Side-chain replacements in a minibinder against a Pseudomonas cytoplasmic protein

The binder covered a surface of loops, short helices and strands on the target, a cytoplasmic protein from Pseudomonas, where exposed hydrophobic side chains lay among charged ones. The 72-residue minibinder met this surface with its third and fourth helices. All structures, and every gain, loss or unchanged result, were computed rather than measured.

Target sequence: MSELKIFKWEENKRKQLRYIKPGDIFCFDLGQIGYGLGRVMTRNSLGHVVEIFKEVLDKPQITCSNFSRVGDPVILDSYSLFDRKTEGDWRIIAHDPNYTAPLEEPVRFIYGVANNRTEVDIFDNEYPSKSSPEELPRYSPKGDMQIKEIFIPMLAKCSE

Starting binder sequence: MTKKEFKKELYKKLVEAKSKKSLLKIFSEFAKYLSPDDIHKVAMKAFSTTSQSQGRLILSTWNEWYEDYEYD

Here is the predicted structure of the unmutated complex.
């Protein structure tokens, strides 16, 4: 049985940067589409690494206990999204106190150009890139519009 | 100096800074003239236009500075 700590959307409008933690579950406003859902995995040098779930909700509240990731983890500009609320409408709606980021998360971020690329895991460990890593997410914090550009097409496919 | 001129000068100092200690001083100095939101926007711009190592130093130091700034 999941023992999530639930917060009401209306009562949890802002989350200060220092209080965002692994296991926080959030919604973000997708306008007419509804609400996206995700989970904070860990904090890194650039912001917070999160996973986005396939579920798109009519209301910003958890109605199921089974979450399936869509796409790759991304790094959020959590200052803008949660703390200062300067982009979109992103709010923590639950917390899983037993969650920890997987030590063996296979997805790495990538930075660099051409023949000088570096892979970075979710814990900020760096590895030289051995091949052309064609589809790895960039090691860069993303704002509201960037997240929507990446995920809305994927979420639309899932709803088919 | 205008807000625009402070932002331009901040950007220059962020891309040229060589240490966390230097960056903390820069953030504290410019906080006298710019809001945290303005400083963050310049830091994000500097991240996108510099080498990855410089950008990572800028943003990780800004995160540390902002948390201390908010609670002082």
């Amino acid at each position: 049985m999941s023992e999530l700590k639930i917060f009401k959307w209306e009562e949890n409008k802002r989350k200060q940067l220092r209080y965002i933690k692994p296991g926080d579950i959030f919604c973000f406003d997708l306008g007419q589409i509804g609400y996206g859902l995700g989970r904070v995995m860990t904090r890194n040098s650039l912001g917070h690494v999160v996973e986005i779930f396939k579920e798109v909700l009519d209301k910003p509240q958890i109605t199921c206990s089974n979450f399936s990731r869509v796409g790759d983890p991304v790094i959020l500009d959590s200052y803008s999204l949660f703390d200062r609320k300067t982009e979109g409408d992103w709010r923590i709606i639950a917390h899983d106190p037993n969650y920890t980021a997987p030590l063996e998360e296979p997805v790495r971020f990538i930075y660099g150009v051409a023949n000088n690329r570096t892979e970075v895991d979710i814990f900020d460990n760096e590895y030289p890139s051995k091949s052309s890593p064609e589809e790895l997410p960039r090691y860069s914090p993303k704002g509201d519009m960037q997240i929507k550009e990446i995920f809305i097409p994927m979420l639309a496919k899932c709803s088919e | 100096m205008t807000k625009k001129e402070f932002k331009k000068e901040l950007y220059k100092k962020l891309v040229e800074a060589k240490s966390k200690k230097s960056l903390l001083k820069i953030f504290s100095e410019f906080a006298k003239y710019l809001s945290p939101d303005d400083i963050h926007k310049v830091a994000m711009k500097a991240f996108s236009t510099t080498s990855q190592s410089q950008g990572r130093l800028i943003l990780s130091t800004w995160n540390e500075w902002y948390e201390d700034y908010e609670y002082d």

Each trial modified the baseline, the best design up to that point. Replaced residues belong to the binder, and their contact partners to the target.

Trial 1. Pro36Ala/Phe47Asp/Tyr71Phe altered a proline grazing Tyr79, a helix 3 ring packed against Leu46, Ser140 and Pro141, and a helix 4 tyrosine against Arg18 and Tyr19. For this variant, predicted affinity declined sharply. Asp47 formed a salt bridge with Arg138 but left the hydrophobic patch, and Phe71 only brushed Arg18. The new charge pair probably could not repay the lost packing.

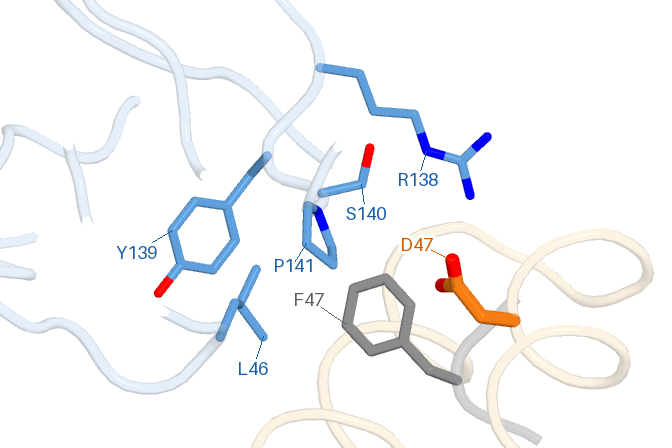
Phe47Asp near target Leu46, Arg138, Ser140 and Pro141, with the old side chain gray, the new one orange and target residues blue. Each close-up shows one of several predicted models, with close polar atoms joined by dashes; the discussion ignores those that don't recur across predictions.

Trial 2. Asp37Glu/Glu67Thr/Glu70Asp changed acids paired with Arg84, Arg43 and Arg14, respectively. Predicted binding remained comparable, and the baseline was kept. Glu37 still paired with Arg84, Thr67 hydrogen-bonded to Arg43, and Asp70 switched to Arg18. These long, flexible arginines apparently accommodated several polar arrangements.

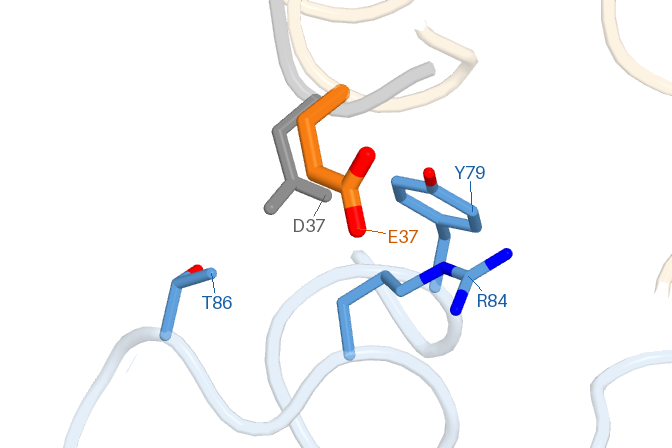
Asp37Glu beside target Tyr79, Arg84 and Thr86.

Trial 3. Leu24Lys/Arg56Lys/Leu59Val involved a helix 2 leucine outside the interface and two helix 4 residues: Arg56 engaged Ser45, Asp124, Glu126 and Tyr139, while Leu59 touched Leu46. The variant was predicted to perform better and became the baseline. Lys56 kept the Glu126 salt bridge and lay against Ser45 and Leu46, Val59 still touched Leu46, and Lys24 made no stable contact. The contacts did not readily explain the gain.

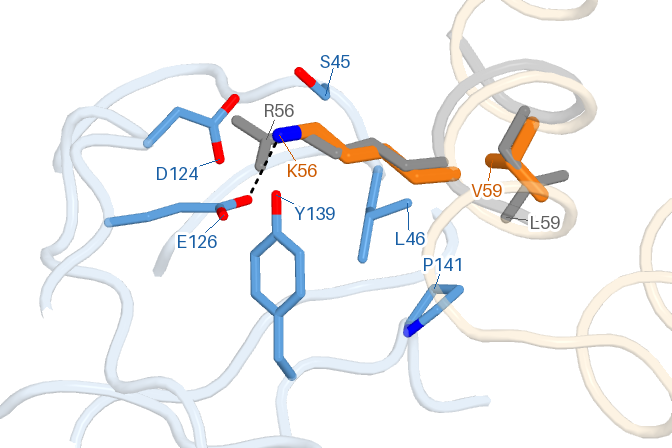
Arg56Lys and Leu59Val near target Ser45, Leu46, Asp124 and Glu126.

Trial 4. Phe47Tyr/Glu67Asp modified the ring on Leu46, Ser140 and Pro141 and the acid paired with Arg43. The predicted effect was neutral, and neither replacement was retained. Tyr47 preserved that packing and added a hydrogen bond to the Tyr139 backbone, while Asp67 kept the salt bridge. Both evidently conserved the essential chemistry.

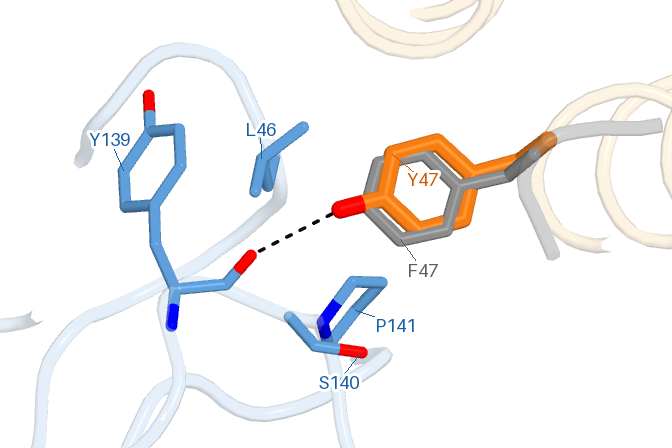
Phe47Tyr with target Leu46, Tyr139, Ser140 and Pro141.

Trial 5. Asn63Leu/Tyr71Asp replaced a helix 4 asparagine resting on Leu17 and a tyrosine that now packed against and hydrogen-bonded to Arg84. Predicted affinity improved greatly, and this variant became the baseline. Leu63 contacted both Leu17 and Leu46, and Asp71 formed a salt bridge with Arg18. Placing a nonpolar side chain between leucines and an acid beside an arginine could each have helped, but their contributions were not separated.

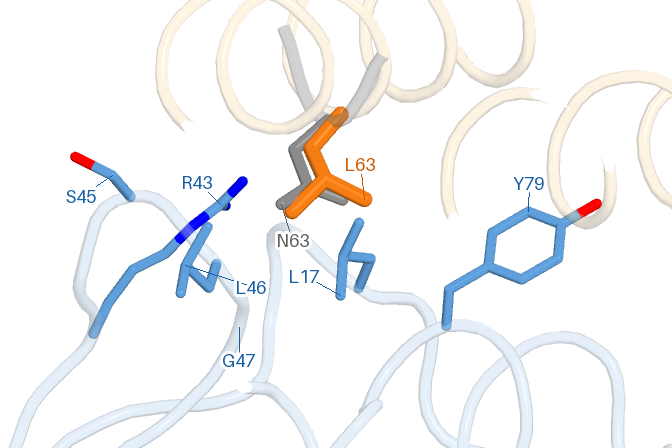
Asn63Leu among target Leu17, Ser45, Leu46 and Tyr79.

Trial 6. Tyr66Met/Glu70His removed a helix 4 ring that lay against Tyr79, Asp83 and Arg84 and hydrogen-bonded to Asp83, along with an acid engaging Arg14 and Gln16. Modelled binding deteriorated, so the baseline stood. Met66 retained only Tyr79, His70 had no stable partner, and binder Leu63 lost Leu17. Methionine probably could not match tyrosine's broad face and hydroxyl.

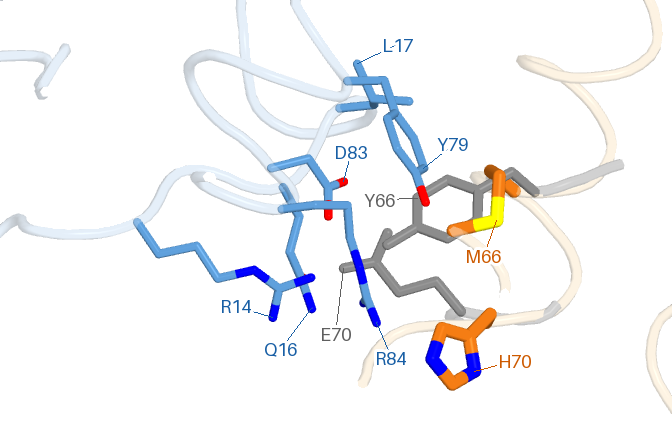
Tyr66Met and Glu70His near target Arg14, Gln16, Tyr79 and Asp83.

Trial 7. Tyr66Lys/Asp71Thr changed the tyrosine on Tyr79, Asp83 and Arg84 and the aspartate paired with Arg18. The variant performed worse than the baseline in the prediction and was dropped. Lys66 paired with Asp83 but approached the like-charged Arg14, and Thr71 merely grazed Arg18. Reduced packing, repulsion and the lost Arg18 bridge were all plausible causes.

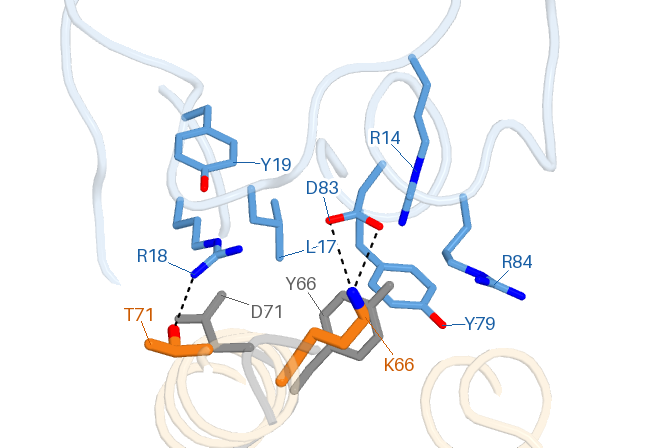
Tyr66Lys and Asp71Thr near target Arg14, Arg18, Tyr79 and Asp83.

Trial 8. Lys56Arg/Ser60Lys altered two residues touching Ser45, the first also paired with Glu126. The computed effect was neutral, leaving the baseline unchanged. Arg56 engaged Asp124, Glu126 and Tyr139, and Lys60 stayed against Ser45. Either basic residue seemed to suit the acidic patch facing position 56, and arginine's extra contacts brought no evident advantage.

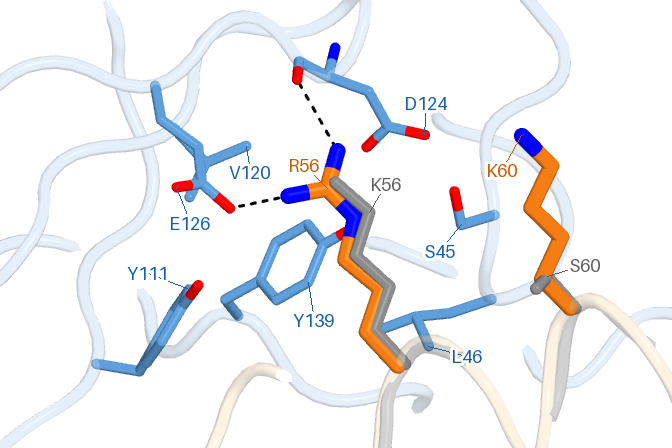
Lys56Arg and Ser60Lys near target Ser45, Asp124, Glu126 and Tyr139.

Trial 9. Asp37Tyr/Lys56His replaced a helix 3 acid bonded to Tyr79 and Arg84 and the lysine paired with Glu126. Predicted affinity fell steeply, and the variant was discarded. Tyr37 lay against Arg84 and Thr86, and His56 against Leu46 and Tyr139, but neither formed a salt bridge. Packing apparently substituted poorly for complementary charge.

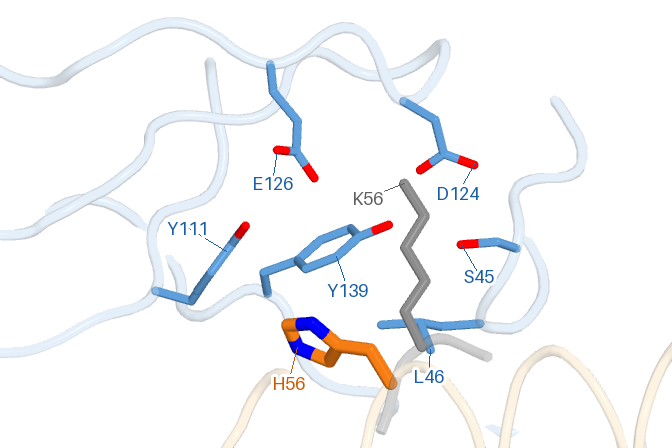
Lys56His near target Leu46, Glu126 and Tyr139.

Trial 10. Leu63Ala/Tyr66Pro/Glu67Phe changed a stretch of helix 4 that contacted Leu17, Leu46, Tyr79, Asp83 and Arg43, among others. Predicted binding deteriorated greatly, and the baseline was kept. No reliable bound arrangement emerged, so contacts could not be assigned. Alanine would remove hydrophobic bulk, and proline, lacking a backbone amide hydrogen, may have disrupted the helix.

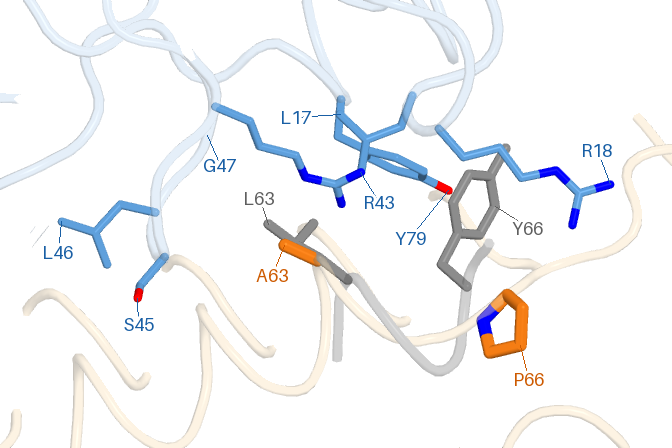
Leu63Ala and Tyr66Pro with target Leu17, Leu46 and Tyr79.

Trial 11. Asp37Leu/Phe47Met replaced the acid bonded to Tyr79 and Arg84 and the ring on Leu46, Ser140 and Pro141. The variant was predicted to perform far worse and was set aside. Leu37 touched Arg84 and Thr86 without a charge pair, and Met47 reached only Pro141. Hydrophobicity alone seemed insufficient at one or both sites.

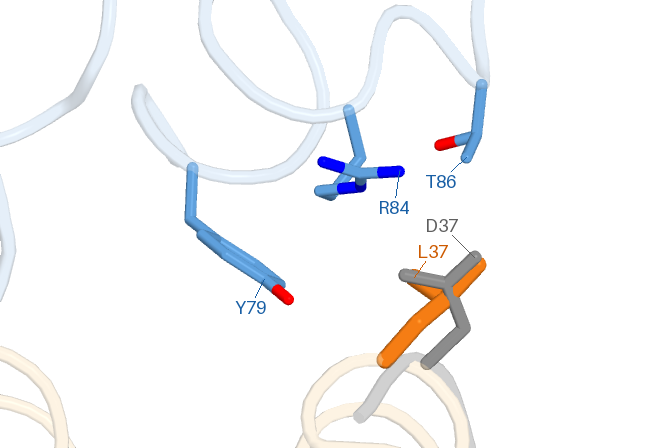
Asp37Leu beside target Tyr79, Arg84 and Thr86.

Trial 12. Glu67Asn/Glu70Arg removed the acids paired with Arg43 and Arg14. The predicted effect was neutral, and the baseline remained. Asn67 still lay against Leu17 and Arg18 and hydrogen-bonded to the Arg18 backbone. Arg70 found no lasting partner, and binder Asp71 lost its Arg18 bridge. These charge pairs near the helix end probably contributed little, perhaps because they were exposed to water.

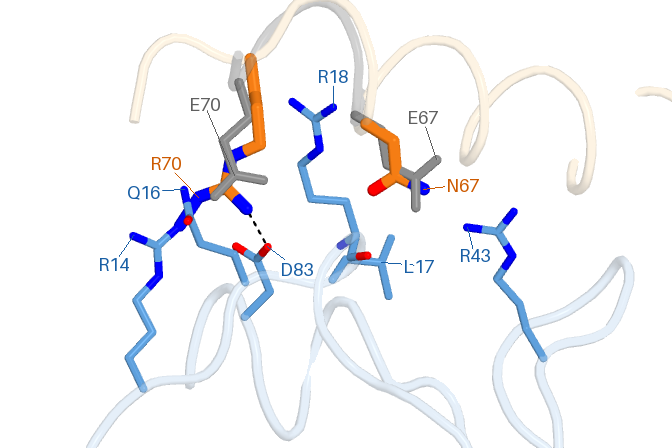
Glu67Asn and Glu70Arg near target Arg14, Leu17, Arg18 and Arg43.

Trial 13. Phe47Arg/Gln52Met/Tyr66Gln changed the ring on Leu46, Ser140 and Pro141, a glutamine touching Tyr111, and the ring on Tyr79, Asp83 and Arg84. Computed affinity declined sharply, and nothing was carried forward. Arg47 hydrogen-bonded to Ser140 and the Tyr139 backbone but lost Leu46, and Gln66 kept only Tyr79. Met52 touched Tyr111 and Tyr139, which probably could not offset removing both rings.

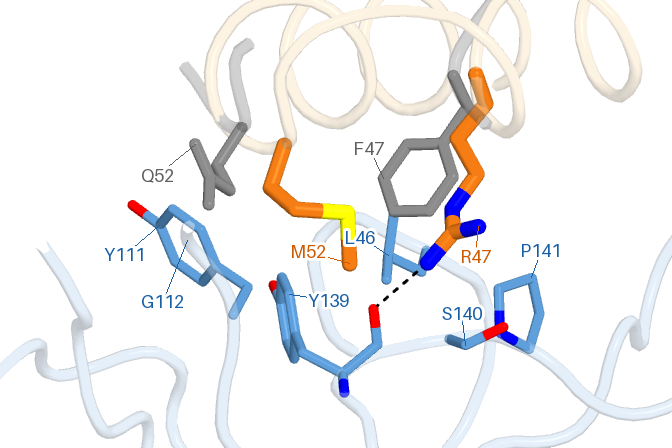
Phe47Arg and Gln52Met near target Leu46, Tyr111, Tyr139 and Pro141.

Trial 14. Glu67Met/Glu70Ala replaced the acids paired with Arg43 and Arg14 with nonpolar residues. Predicted binding remained comparable, so the baseline stood. Met67 lay along Leu17, Arg18 and Arg43, while Ala70 only skimmed Gln16. As in trial 12, neither negative charge appeared necessary.

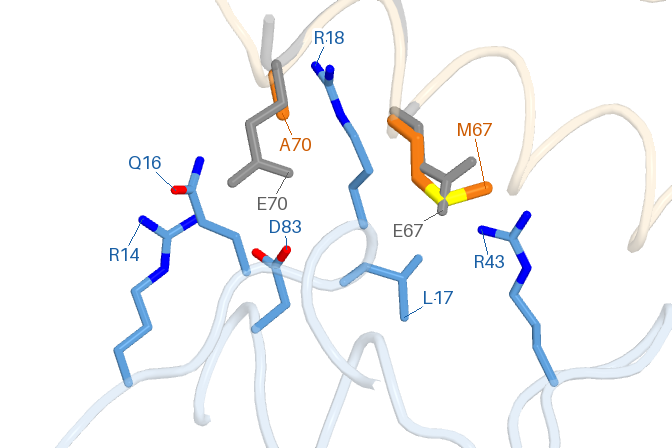
Glu67Met and Glu70Ala near target Gln16, Leu17, Arg18 and Arg43.

Trial 15. Pro36Leu/His40Arg/Glu70His altered a proline whose backbone bonded to Tyr79, a helix 3 histidine that touched Tyr79 and hydrogen-bonded to Asp77 and Ser80, and the acid engaging Arg14 and Gln16. The variant performed worse in the prediction and was dropped. Arg40 paired with Asp77 but lost Ser80, His70 was unpartnered, and both Leu36 and binder Asp37 lacked hydrogen bonds to Tyr79. Since position 70 had tolerated varied replacements, disruption around Tyr79 was the likelier cause.

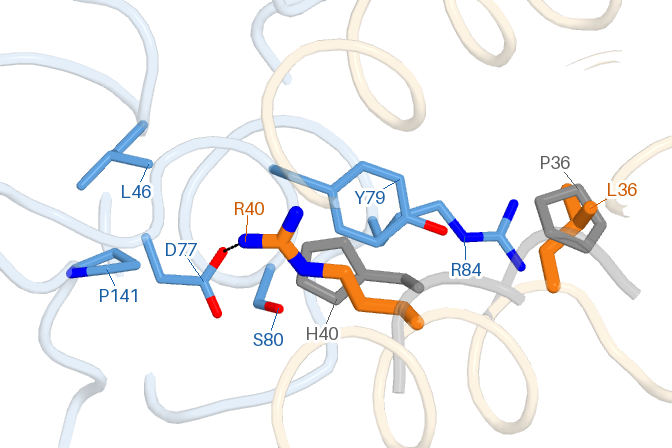
His40Arg and Pro36Leu near target Asp77, Tyr79, Ser80 and Arg84.

Trial 16. Phe47Pro/Tyr66Phe/Glu70Arg changed the ring on Leu46, Ser140 and Pro141, the tyrosine bonded to Asp83, and the acid paired with Arg14. The predicted effect was strongly unfavorable, and the baseline was kept. The binder shifted position, and none of the new residues held a stable contact. Proline may have distorted helix 3 while removing its ring, so the cost of losing the Tyr66 hydroxyl alone remained unknown.

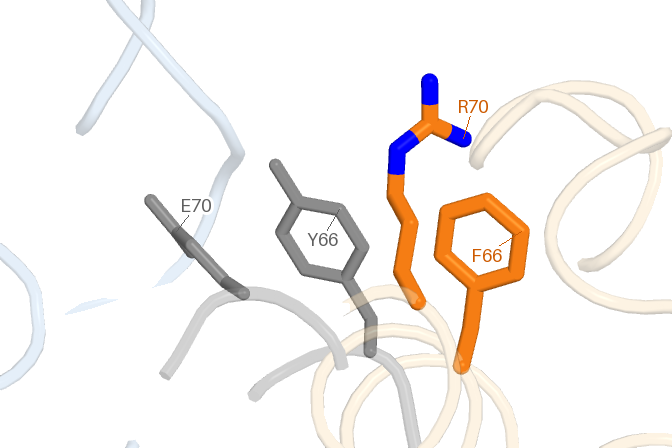
Tyr66Phe and Glu70Arg, with the old binder overlaid on the new pose and no target residue near enough to draw.

Trial 17. His40Val/Gln52Arg replaced the histidine engaging Asp77, Tyr79 and Ser80 and the glutamine against Tyr111. Predicted affinity dropped greatly, and the variant was discarded. Its placement on the target was too uncertain to assign contacts. Valine could not supply histidine's side-chain hydrogen bonds, although a poor fit of Arg52 was also possible.

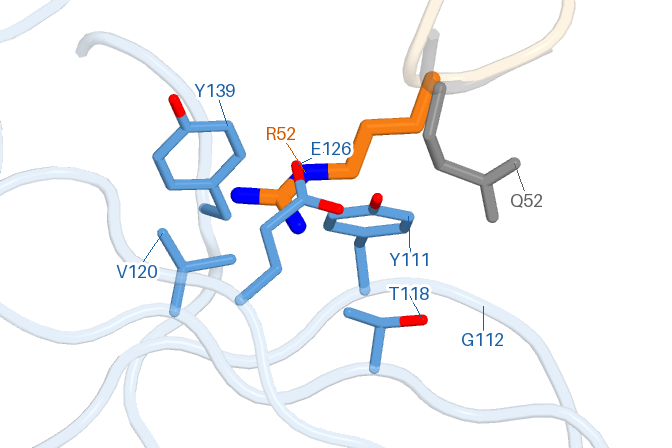
Gln52Arg overlaid on the earlier design's pose, near target Tyr111, Glu126 and Tyr139.

Trial 18. Glu70Tyr/Asp72Asn changed the acid engaging Arg14 and Gln16 and a terminal residue with no stable contact. Modelled binding remained comparable, and neither replacement was adopted. Tyr70 had no lasting partner and Asn72 only brushed Arg18. Binder Asp71 gained a salt bridge with Arg14, possibly compensating for the missing glutamate.

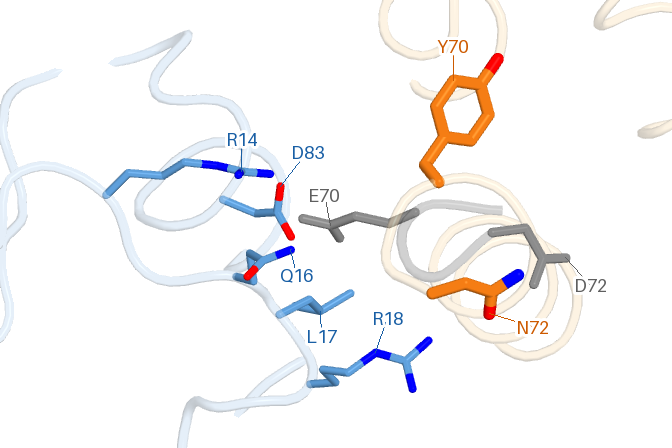
Glu70Tyr and Asp72Asn near target Arg14, Gln16 and Arg18.

Trial 19. Phe47Trp/Ser60Tyr enlarged the ring on Leu46, Ser140 and Pro141 and the serine touching Ser45. The variant was predicted to perform far worse than the baseline and was not retained. Trp47 contacted Leu46 and Tyr139 but left Ser140 and Pro141, and Tyr60 hydrogen-bonded to Ser45. Binder His40 lost its bonds to Asp77 and Ser80, suggesting that the added bulk disturbed the fit of helix 3.

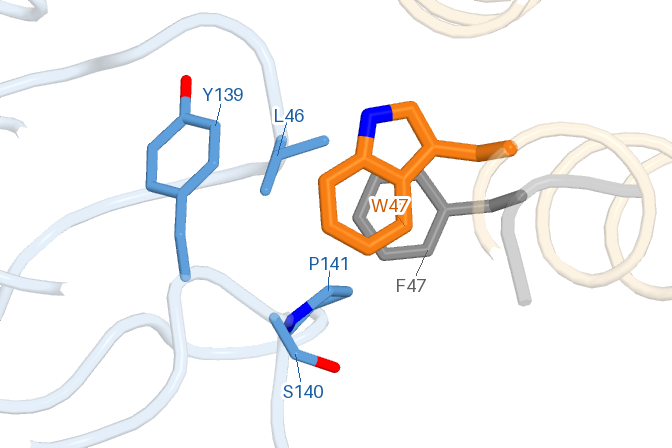
Phe47Trp with target Leu46, Tyr139, Ser140 and Pro141.

The best design came from trial 5 and carried Leu24Lys/Arg56Lys/Leu59Val/Asn63Leu/Tyr71Asp. Its interface was modelled with confidence, and it was predicted to bind far better than the starting design.

Final binder sequence: MTKKEFKKELYKKLVEAKSKKSLKKIFSEFAKYLSPDDIHKVAMKAFSTTSQSQGKLIVSTWLEWYEDYEDD

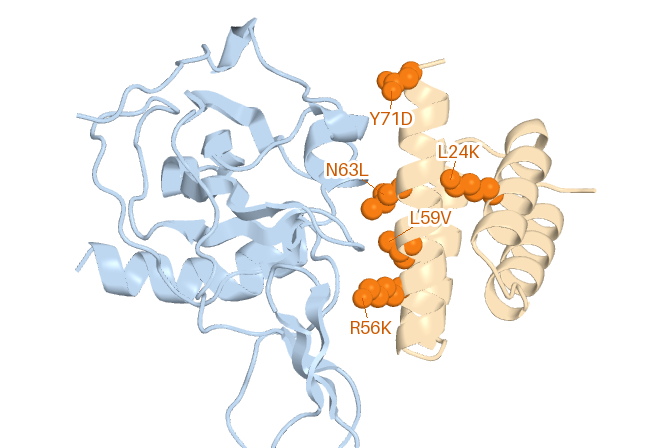
The final complex, with the target pale blue, the binder pale orange and side chains differing from the start as orange spheres.

Because replacements were always combined, preferences at single positions remained inferences. The predictions favored hydrophobic coverage of target Leu17, Leu46 and Pro141, supplied by binder Leu63, Val59, Met44 and a phenylalanine or tyrosine at 47. Around target Tyr79, they favored a mixture of packing and polar bonds: binder Tyr66 reaching Asp83, His40 reaching Asp77 and Ser80, and an acid at 37 facing Arg84. Binder Trp62 also lay against Tyr79 but was never varied.

They further favored lysine or arginine at binder position 56, opposite target Glu126, and more tentatively aspartate at 71, near target Arg18. Binder positions 67 and 70 accepted varied chemistry. The changes to avoid were those that recurred in variants with weaker predicted binding: nonaromatic residues at 47, removal of Tyr66 or His40, loss of the charge at 37, and proline within the contact helices. Tryptophan at 47 and loss of the charge at 56 were also suspect. New salt bridges or hydrogen bonds did not rescue variants that gave up the aromatic packing at 47 or 66.